The starting design is a 66-residue minibinder with two helices and a leading loop, all resting against a putative Se/S carrier protein-like domain-containing protein from a Bacillota bacterium.

Target sequence, possibly a single domain: MTPELDLYIVTFHSTYWAFEAEQVLKDSGFQCRLRPVPREYSSSCGICAEVKAADLAAILDTLEQHGLEHDAAYGPLKGR

Starting binder: HNPPLSGLSAAEQREYMARRLISMIDELGEMMEDHAESEEADAEILEDMIYGHRILIKALIDVLNQ

Predicted structure:
């Protein structure tokens, strides 16, 4: 059962940035969860934040406001 | 050596990472219990999630050991 069918991932330049981003997003009221980057996507760090597609634009804006530089965003994610 | 992002000191950032590490270990334990009770169809998904948490935990430990 998947209440939110459309998910994106946001990648980061380092592990530290990924965890700082998680904290900022959760403090801002967004749902997110860190996960390893799926093998079909390239990334500098191998850790990404899995987020709702509906929140993506606001999430990226929030990260930028806090001086957090993401690497890339990929989605929407489908089942496998 | 990562930049500070919210004005926290390096010590405060390490404290956050340590607490996050503890929470991920708790999550991993729950996933392992769910896996032990899972049907074959769900087991593969749980194994992937467990593997992912192991990778994240190792990354956190590496950051804390800098």
């Amino acid at each position: 059962m998947t209440p939110e069918l459309d998910l994106y991932i946001v990648t980061f330049h380092s592990t530290y940035w990924a965890f700082e981003a998680e904290q900022v997003l959760k403090d801002s009221g967004f749902q997110c969860r860190l996960r390893p980057v799926p093998r079909e996507y390239s990334s500098s760090c191998g850790i990404c934040a899995e987020v709702k597609a509906a929140d993506l634009a606001a999430i990226l804006d929030t990260l930028e406001q806090h001086g957090l530089e993401h690497d890339a965003a990929y989605g929407p994610l489908k089942g496998r | 050596h990562n930049p500070p992002l919210s004005g926290l000191s390096a010590a405060e950032q390490r404290e956050y990472m340590a607490r996050r590490l503890i929470s991920m270990i708790d999550e991993l334990g729950e996933m392992m219990e769910d896996h032990a009770e899972s049907e074959e169809a769900d087991a593969e998904i749980l194994e992937d999630m467990i593997y992912g948490h192991r990778i994240l935990i190792k990354a956190l430990i590496d950051v804390l050991n800098q």

The binder's loop and first helix gather around a target helix bearing Tyr16, Phe19, Glu20 and Gln23. Its second helix also reaches the target's strands, at Leu34, Arg35, Pro36 and Ile47. All structures and outcomes here come from computed predictions, with nothing measured. Every swap is in the binder, and each variant is compared with the best design so far, called the reference.

What happens with p.Leu56Gly/p.Leu60Pro? In the second helix, Leu56 lies against target Leu34, Arg35, Pro36 and Ile47, while Leu60 meets target Phe19. The modelled interface deteriorates, and the binder cannot be placed reliably. Glycine and proline both tend to disrupt helices, so the variant probably loses structure as well as hydrophobic surface.

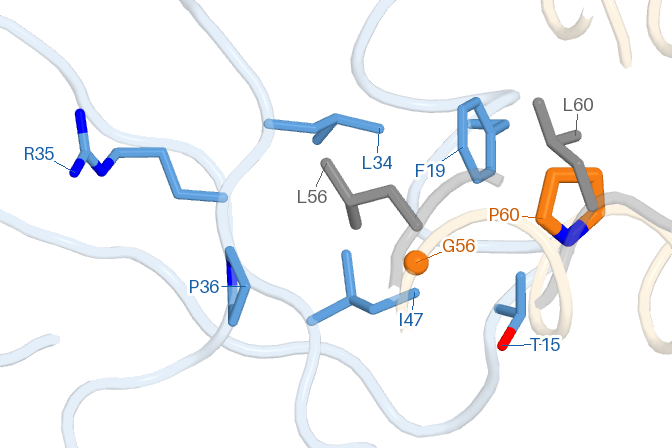
The swaps p.Leu56Gly/p.Leu60Pro are laid onto the reference pose, with old side chains gray, new ones orange, and target residues, including Phe19, Pro36 and Ile47, blue. In every panel, a dashed line is a polar contact in that particular model; some don't hold up in repeat predictions, and the text doesn't count them.

How does p.Ser6His/p.Glu30Gln/p.Ala59Val fare? Loop residue Ser6 grazes target Glu20, Glu30 has no lasting partner, and Ala59 just reaches target Thr15 and Ile47. Predicted affinity is higher, and this becomes the reference. His6 hydrogen-bonds to target Glu20 through both backbone and side chain, while the larger Val59 settles against target Ile47. Either gain could account for the result.

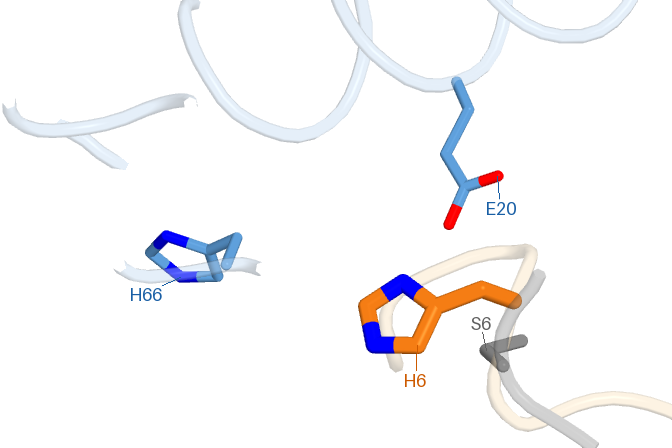
The swap p.Ser6His appears near target Glu20 and His66, with the old binder laid onto the new pose.

What does p.Pro3Met/p.Leu5Met/p.Leu56Gln/p.Val59Leu do? In the loop, Pro3 brushes target Gln23 and Leu5 contacts target Glu20. Leu56 covers the target's strand patch, sharing Ile47 there with binder Val59. These swaps are predicted to diminish binding sharply, and no dependable pose emerges. Putting a polar glutamine on a largely hydrophobic patch is one plausible cause.

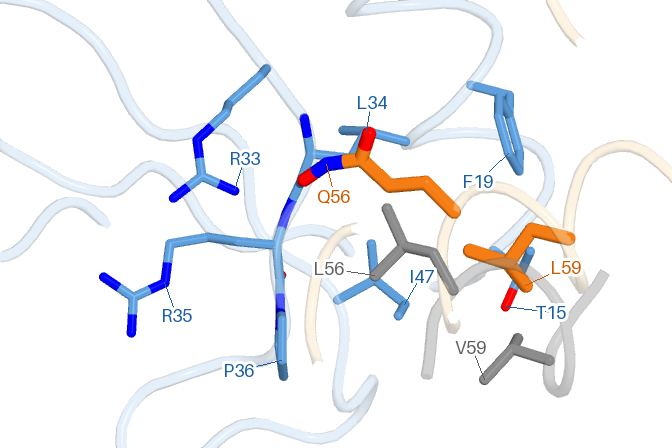
The swaps p.Leu56Gln/p.Val59Leu are shown with target residues including Leu34, Pro36 and Ile47.

What about p.Gln13Leu/p.Arg20Gly, both in the first helix? Gln13 rests on target Tyr16. Arg20 lies against target Phe19 and forms a salt bridge with target Glu22, but also sits near the like charge of target Lys26. The modelled interface improves greatly, and both swaps are kept.

Leu13 still contacts target Tyr16, while Gly20 hardly reaches target Phe19. The binder shifts: its Leu5 gains a backbone hydrogen bond to target Gln23, its own Tyr16 moves from target Gln23 onto Phe19, and its Met17 reaches target Thr15, although His6 loses its hydrogen bonds. Leucine may suit the aromatic ring better, and removing arginine may relieve crowding or repulsion, but the effects cannot be separated.

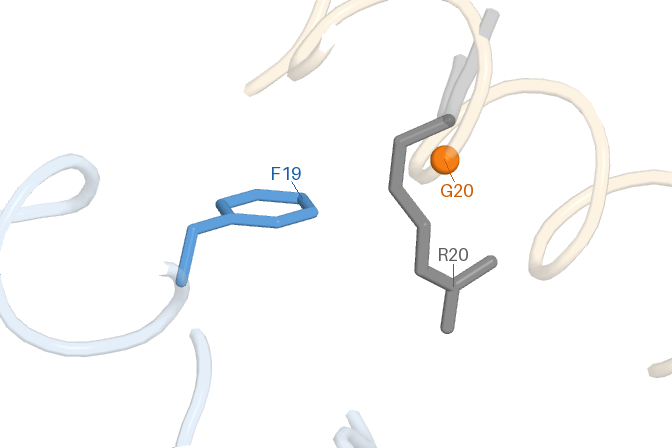
The swap p.Arg20Gly is seen beside target Phe19, with the old binder laid onto the new pose.

Where does p.Asn2Arg/p.Glu47Asp lead? Asn2 skims target Gln23, and Glu47 makes a backbone hydrogen bond to target Arg39. Predicted affinity is much lower, with no trustworthy placement of the binder. One swap adds positive charge to the loop and the other shortens an acid, but the contacts do not explain so large a drop.

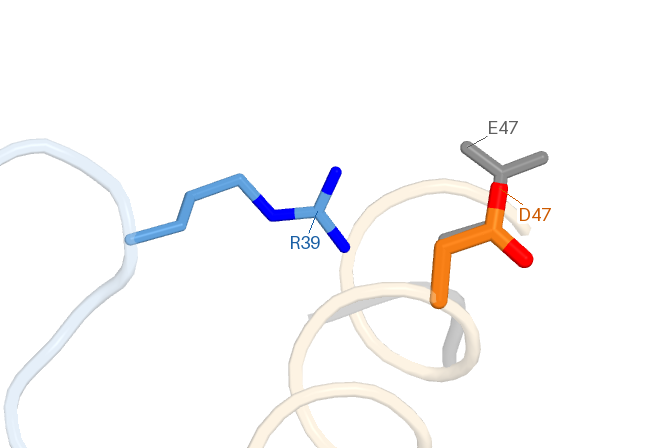
The swap p.Glu47Asp is overlaid on the reference pose near target Arg39.

How does the interface respond to p.Met17Gln/p.Val59Asn? Met17 spans target Thr15, Tyr16 and Phe19, and Val59 now leans on target Thr15. The modelled interface deteriorates badly. Gln17 retains only target Phe19, while Asn59 hydrogen-bonds to target Thr15 and the backbone of target Cys45. The pose shifts, separating Leu13 from target Tyr16 and breaking the bonds from Glu47 and Asp48 to target Arg39. The new hydrogen bonds seem a poor trade for hydrophobic packing.

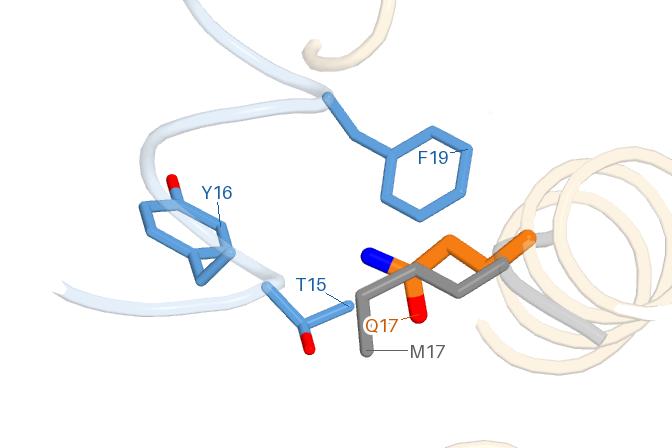
The swap p.Met17Gln is drawn with target Thr15, Tyr16 and Phe19.

What comes of p.Gly20Met/p.Leu21Phe/p.Asp48Gly/p.Leu56Ile? Leu21 presses on target Phe19, which Gly20 only grazes. Asp48 pairs with target Arg39, and Leu56 sits on target Pro36. Predicted affinity is far lower, and the pose is uncertain. Extra bulk may crowd target Phe19, while glycine at position 48 gives up a salt bridge and could loosen the helix.

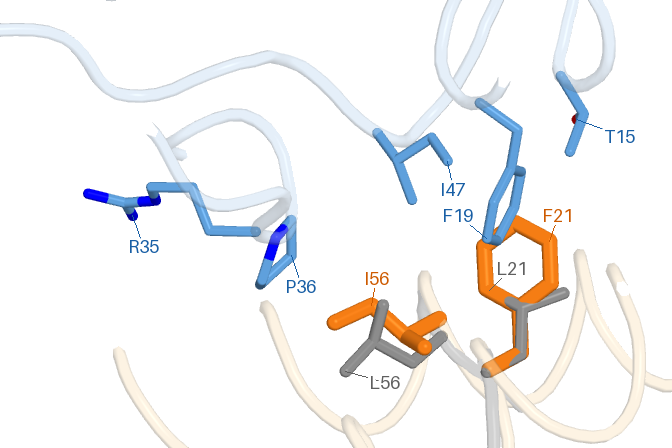
The swaps p.Leu21Phe/p.Leu56Ile are superimposed on the reference pose near target Phe19, Pro36 and Ile47.

And p.Leu5Phe/p.Gly20Ser/p.Glu44Arg? Leu5 nestles among target Phe19, Glu20 and Gln23, Gly20 lies at the edge of that same phenylalanine, and Glu44 makes no consistent contact. The combination is predicted to diminish binding greatly. With no reliable pose the cause is unclear, though a rigid aromatic ring may fit poorly in the leucine's place.

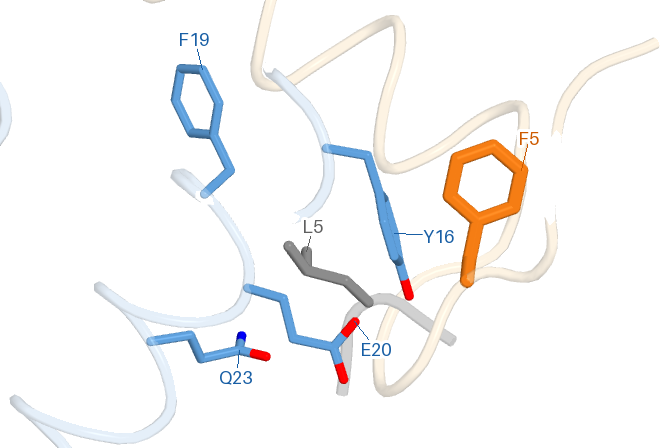
The swap p.Leu5Phe is laid onto the reference pose among target Tyr16, Phe19, Glu20 and Gln23.

What is the effect of p.Asn2Glu/p.Leu5Ile/p.Leu13Arg? Asn2 lightly touches target Gln23, Leu5 fills its niche beside target Phe19, and Leu13 rests on target Tyr16. Predicted affinity is lower. Glu2 finds no steady partner, and Ile5 leaves the niche for target Tyr16, which Arg13 also contacts. The backbone hydrogen bonds from positions 3 and 5 to target Gln23 disappear, suggesting that the loop has lost its anchor.

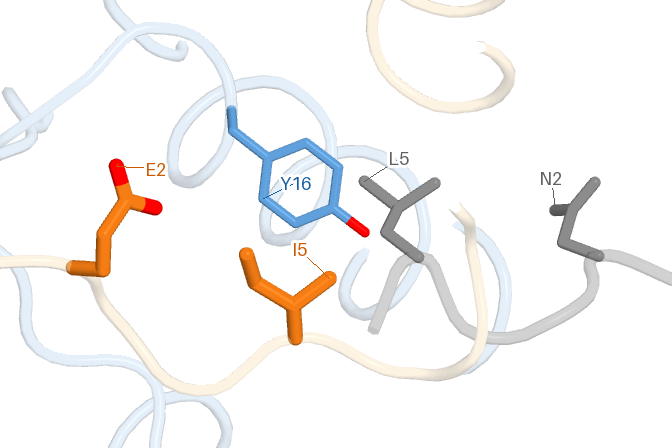
The swaps p.Leu5Ile/p.Asn2Glu appear with target Tyr16, the old binder laid onto the new pose.

How does p.Leu5Met/p.Tyr16Gln/p.Leu21Ala compare? All three original binder residues touch target Phe19, and Leu5 also holds target Glu20 and Gln23. The modelled interface deteriorates severely. Met5 keeps only target Glu20, Gln16 hydrogen-bonds to target Gln23, and Ala21 scarcely reaches target Phe19. Although binder Met24 moves onto that ring, dismantling its hydrophobic surroundings is the likely cost.

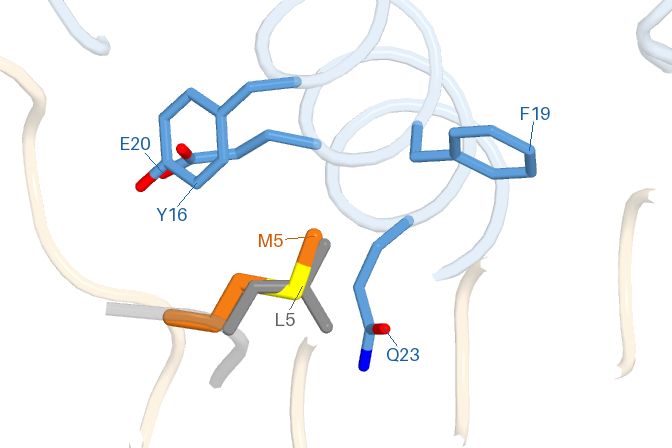
The swap p.Leu5Met is shown with target Tyr16, Phe19, Glu20 and Gln23.

What follows from p.His6Ile/p.Glu44Asp/p.Glu47Asp/p.Leu56Val? His6 brushes target Tyr16 and Glu20, Glu44 has no stable contact, Glu47 bonds through its backbone to target Arg39, and Leu56 covers target Pro36. Predicted affinity is much lower, and no convincing pose is found. Valine has less reach than leucine, and both valine and aspartate favor helices less than the residues they replace, which may matter here.

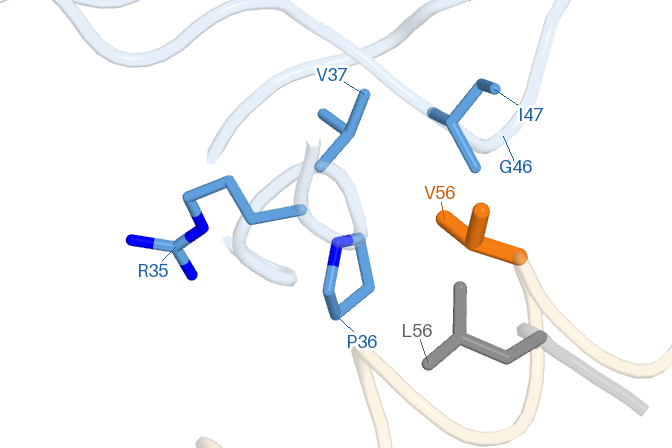
The swap p.Leu56Val is overlaid on the reference pose near target Arg35, Pro36 and Ile47.

What happens with p.Gly7Glu/p.Glu47Asp/p.Ile50Ala/p.Ile55Thr? Gly7 and Ile50 have no regular target partners, Glu47 has its backbone bond to target Arg39, and Ile55 lies on target Pro36 and Gly46. The swaps are predicted to boost binding, and all four enter the reference.

Asp47 forms a salt bridge with target Arg39, Thr55 keeps the isoleucine's contacts, and Glu7 and Ala50 stay uninvolved. Val59 gains target Gly46, though binder Arg54 comes near the positive target Arg39. The salt bridge may help, but the same aspartate appears in two earlier variants that fare badly, so any benefit seems to depend on the accompanying swaps.

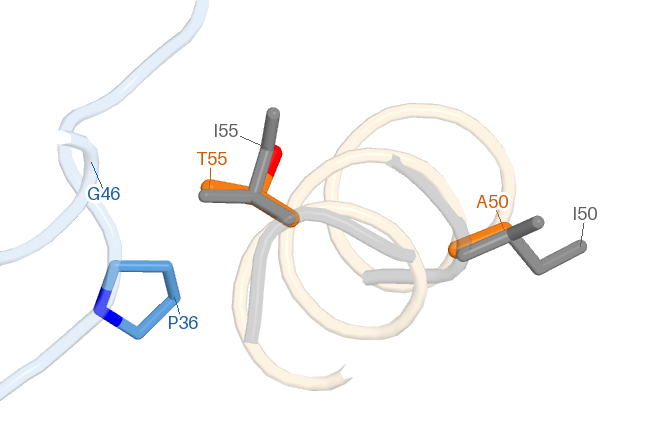
The swaps p.Ile55Thr/p.Ile50Ala are drawn with target Pro36 and Gly46.

How does p.Leu13Arg/p.Met17Arg/p.Asp48Lys fare? Leu13 contacts target Tyr16, Met17 contacts target Thr15 and Phe19, and Asp48 now only skims target Arg39. The modelled interface deteriorates sharply, leaving the binder without a clear position. Burying a charge at position 17 is probably costly, and Lys48 may repel target Arg39.

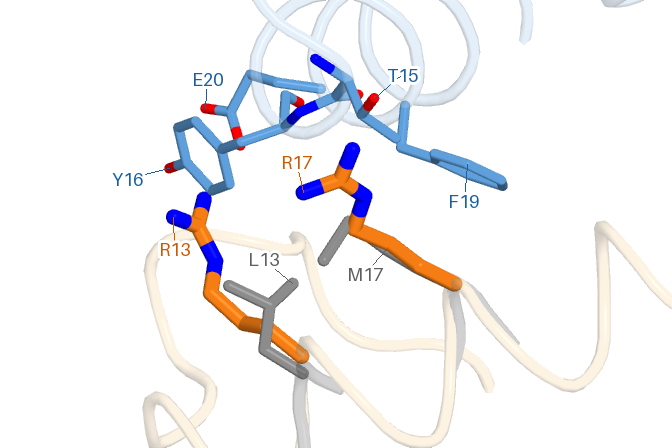
The swaps p.Met17Arg/p.Leu13Arg are laid onto the reference pose beside target Thr15, Tyr16 and Phe19.

What about p.Leu13Lys/p.Met24Ile/p.Leu28His/p.Asp48Leu? Leu13 and Met24 rest on target Tyr16 and Leu34 respectively, while Leu28 grazes target Pro36 and Asp48 grazes target Arg39. Predicted affinity is far lower, and the placement is unreliable. Making the first helix's contact face more polar could be responsible, though no single swap can be blamed.

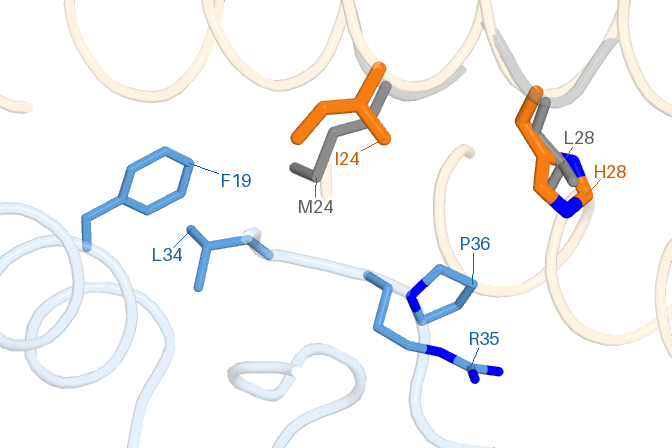
The swaps p.Met24Ile/p.Leu28His are superimposed on the reference pose near target Phe19, Leu34 and Pro36.

Where does p.Leu5Ile/p.Met17Phe/p.Leu56Ile lead? Leu5 sits among target Phe19, Glu20 and Gln23, Met17 meets target Thr15 and Phe19, and Leu56 meets target Pro36. This set is predicted to diminish binding markedly. Yet each new residue keeps those partners, with Ile5 and Phe17 adding target Tyr16 and Ile56 adding target Ile47. Val59 does lose target Thr15, but the contacts offer little explanation for a decline this large.

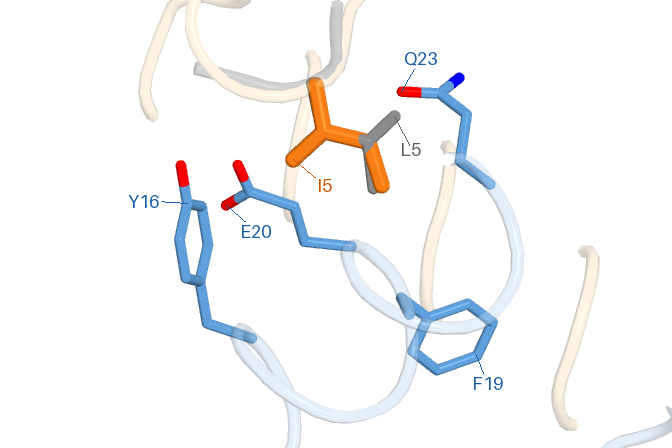
The swap p.Leu5Ile is seen among target Tyr16, Phe19, Glu20 and Gln23.

What does p.Leu5Ala/p.Val63Leu do? Leu5 anchors the loop at target Phe19, Glu20 and Gln23, whereas Val63 only just reaches target Thr15. The modelled interface deteriorates. Ala5 retains a faint touch on target Gln23 without the backbone hydrogen bond, and Leu63 has no lasting contact. Alanine is probably too small to hold the loop in place.

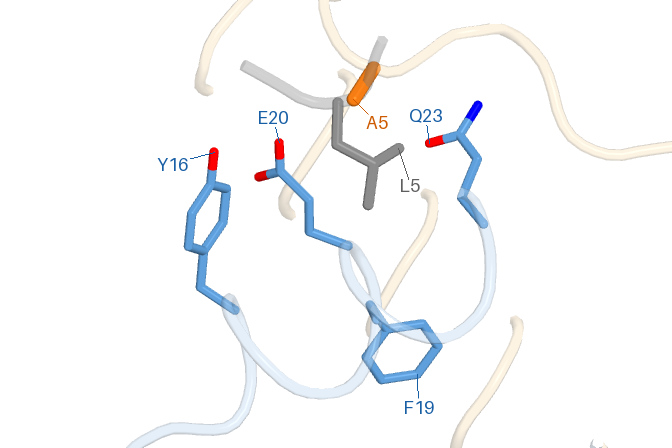
The swap p.Leu5Ala appears with target Tyr16, Phe19, Glu20 and Gln23.

How does p.Leu5Ile/p.Tyr51Phe/p.Leu56Arg/p.Val63Ala compare? Leu5 occupies its niche by target Phe19, Tyr51 lies against target Arg39, Leu56 covers target Pro36, and Val63 brushes target Thr15. Predicted affinity is much lower, with no dependable pose. Arginine at position 56 is a reasonable suspect, since it brings charge to a hydrophobic contact next to target Arg35, but the other swaps may contribute.

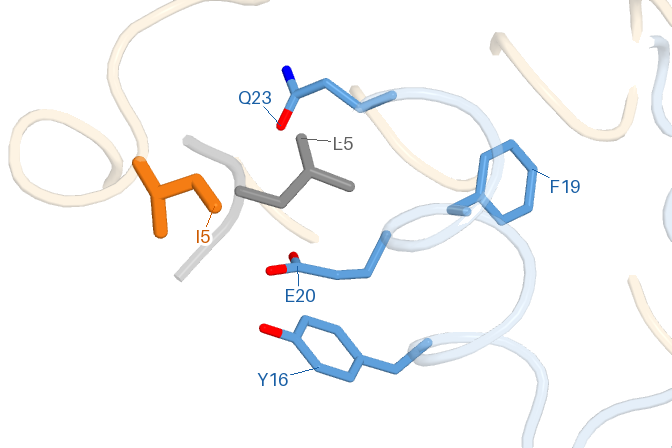
The swap p.Leu5Ile is overlaid on the reference pose with target Tyr16, Phe19, Glu20 and Gln23.

The best design overall combines p.Ser6His/p.Glu30Gln/p.Ala59Val, p.Gln13Leu/p.Arg20Gly and p.Gly7Glu/p.Glu47Asp/p.Ile50Ala/p.Ile55Thr. Its interface is modelled with confidence, and its predicted affinity is far higher than that of the starting design.

Final binder: HNPPLHELSAAELREYMARGLISMIDELGQMMEDHAESEEADAEILDDMAYGHRTLIKVLIDVLNQ

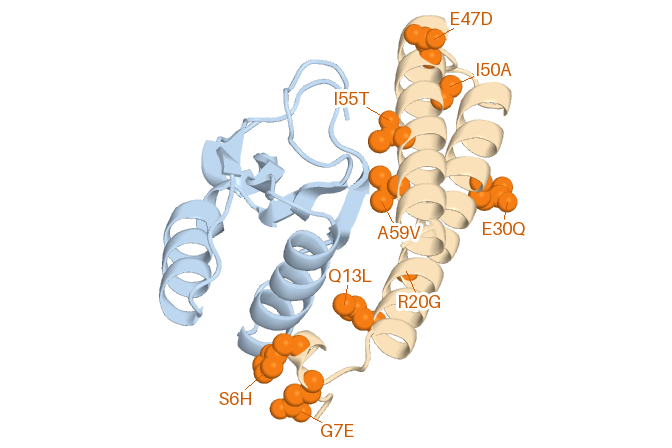
The whole final complex shows the target in pale blue and the binder in pale orange, with side chains that differ from the start as orange spheres.

Against this target, the predictions favor a hydrophobic cover for its Phe19 and Tyr16. Binder Leu5, Tyr16, Met17 and Leu21 surround the phenylalanine, with a small Gly20 alongside, and Leu13 rests on the target's tyrosine. The loop is pinned by backbone hydrogen bonds from Pro3 and Leu5 to target Gln23. Along the second helix, the favored arrangement puts Thr55 and Leu56 on target Pro36, a compact Val59 against target Thr15 and Gly46, and an acidic Asp47 and aromatic Tyr51 beside target Arg39.

The predictions argue against polar or charged replacements at binder positions 17, 56 and 59, helix-breaking residues in the second helix, and probably further positive charge near target Arg39. They also favor keeping leucine itself at positions 5 and 56, since every variant that replaces either does worse, even with a similar side chain. Because the swaps always come in groups, these preferences are best read as patterns across variants, with each residue's own share still uncertain.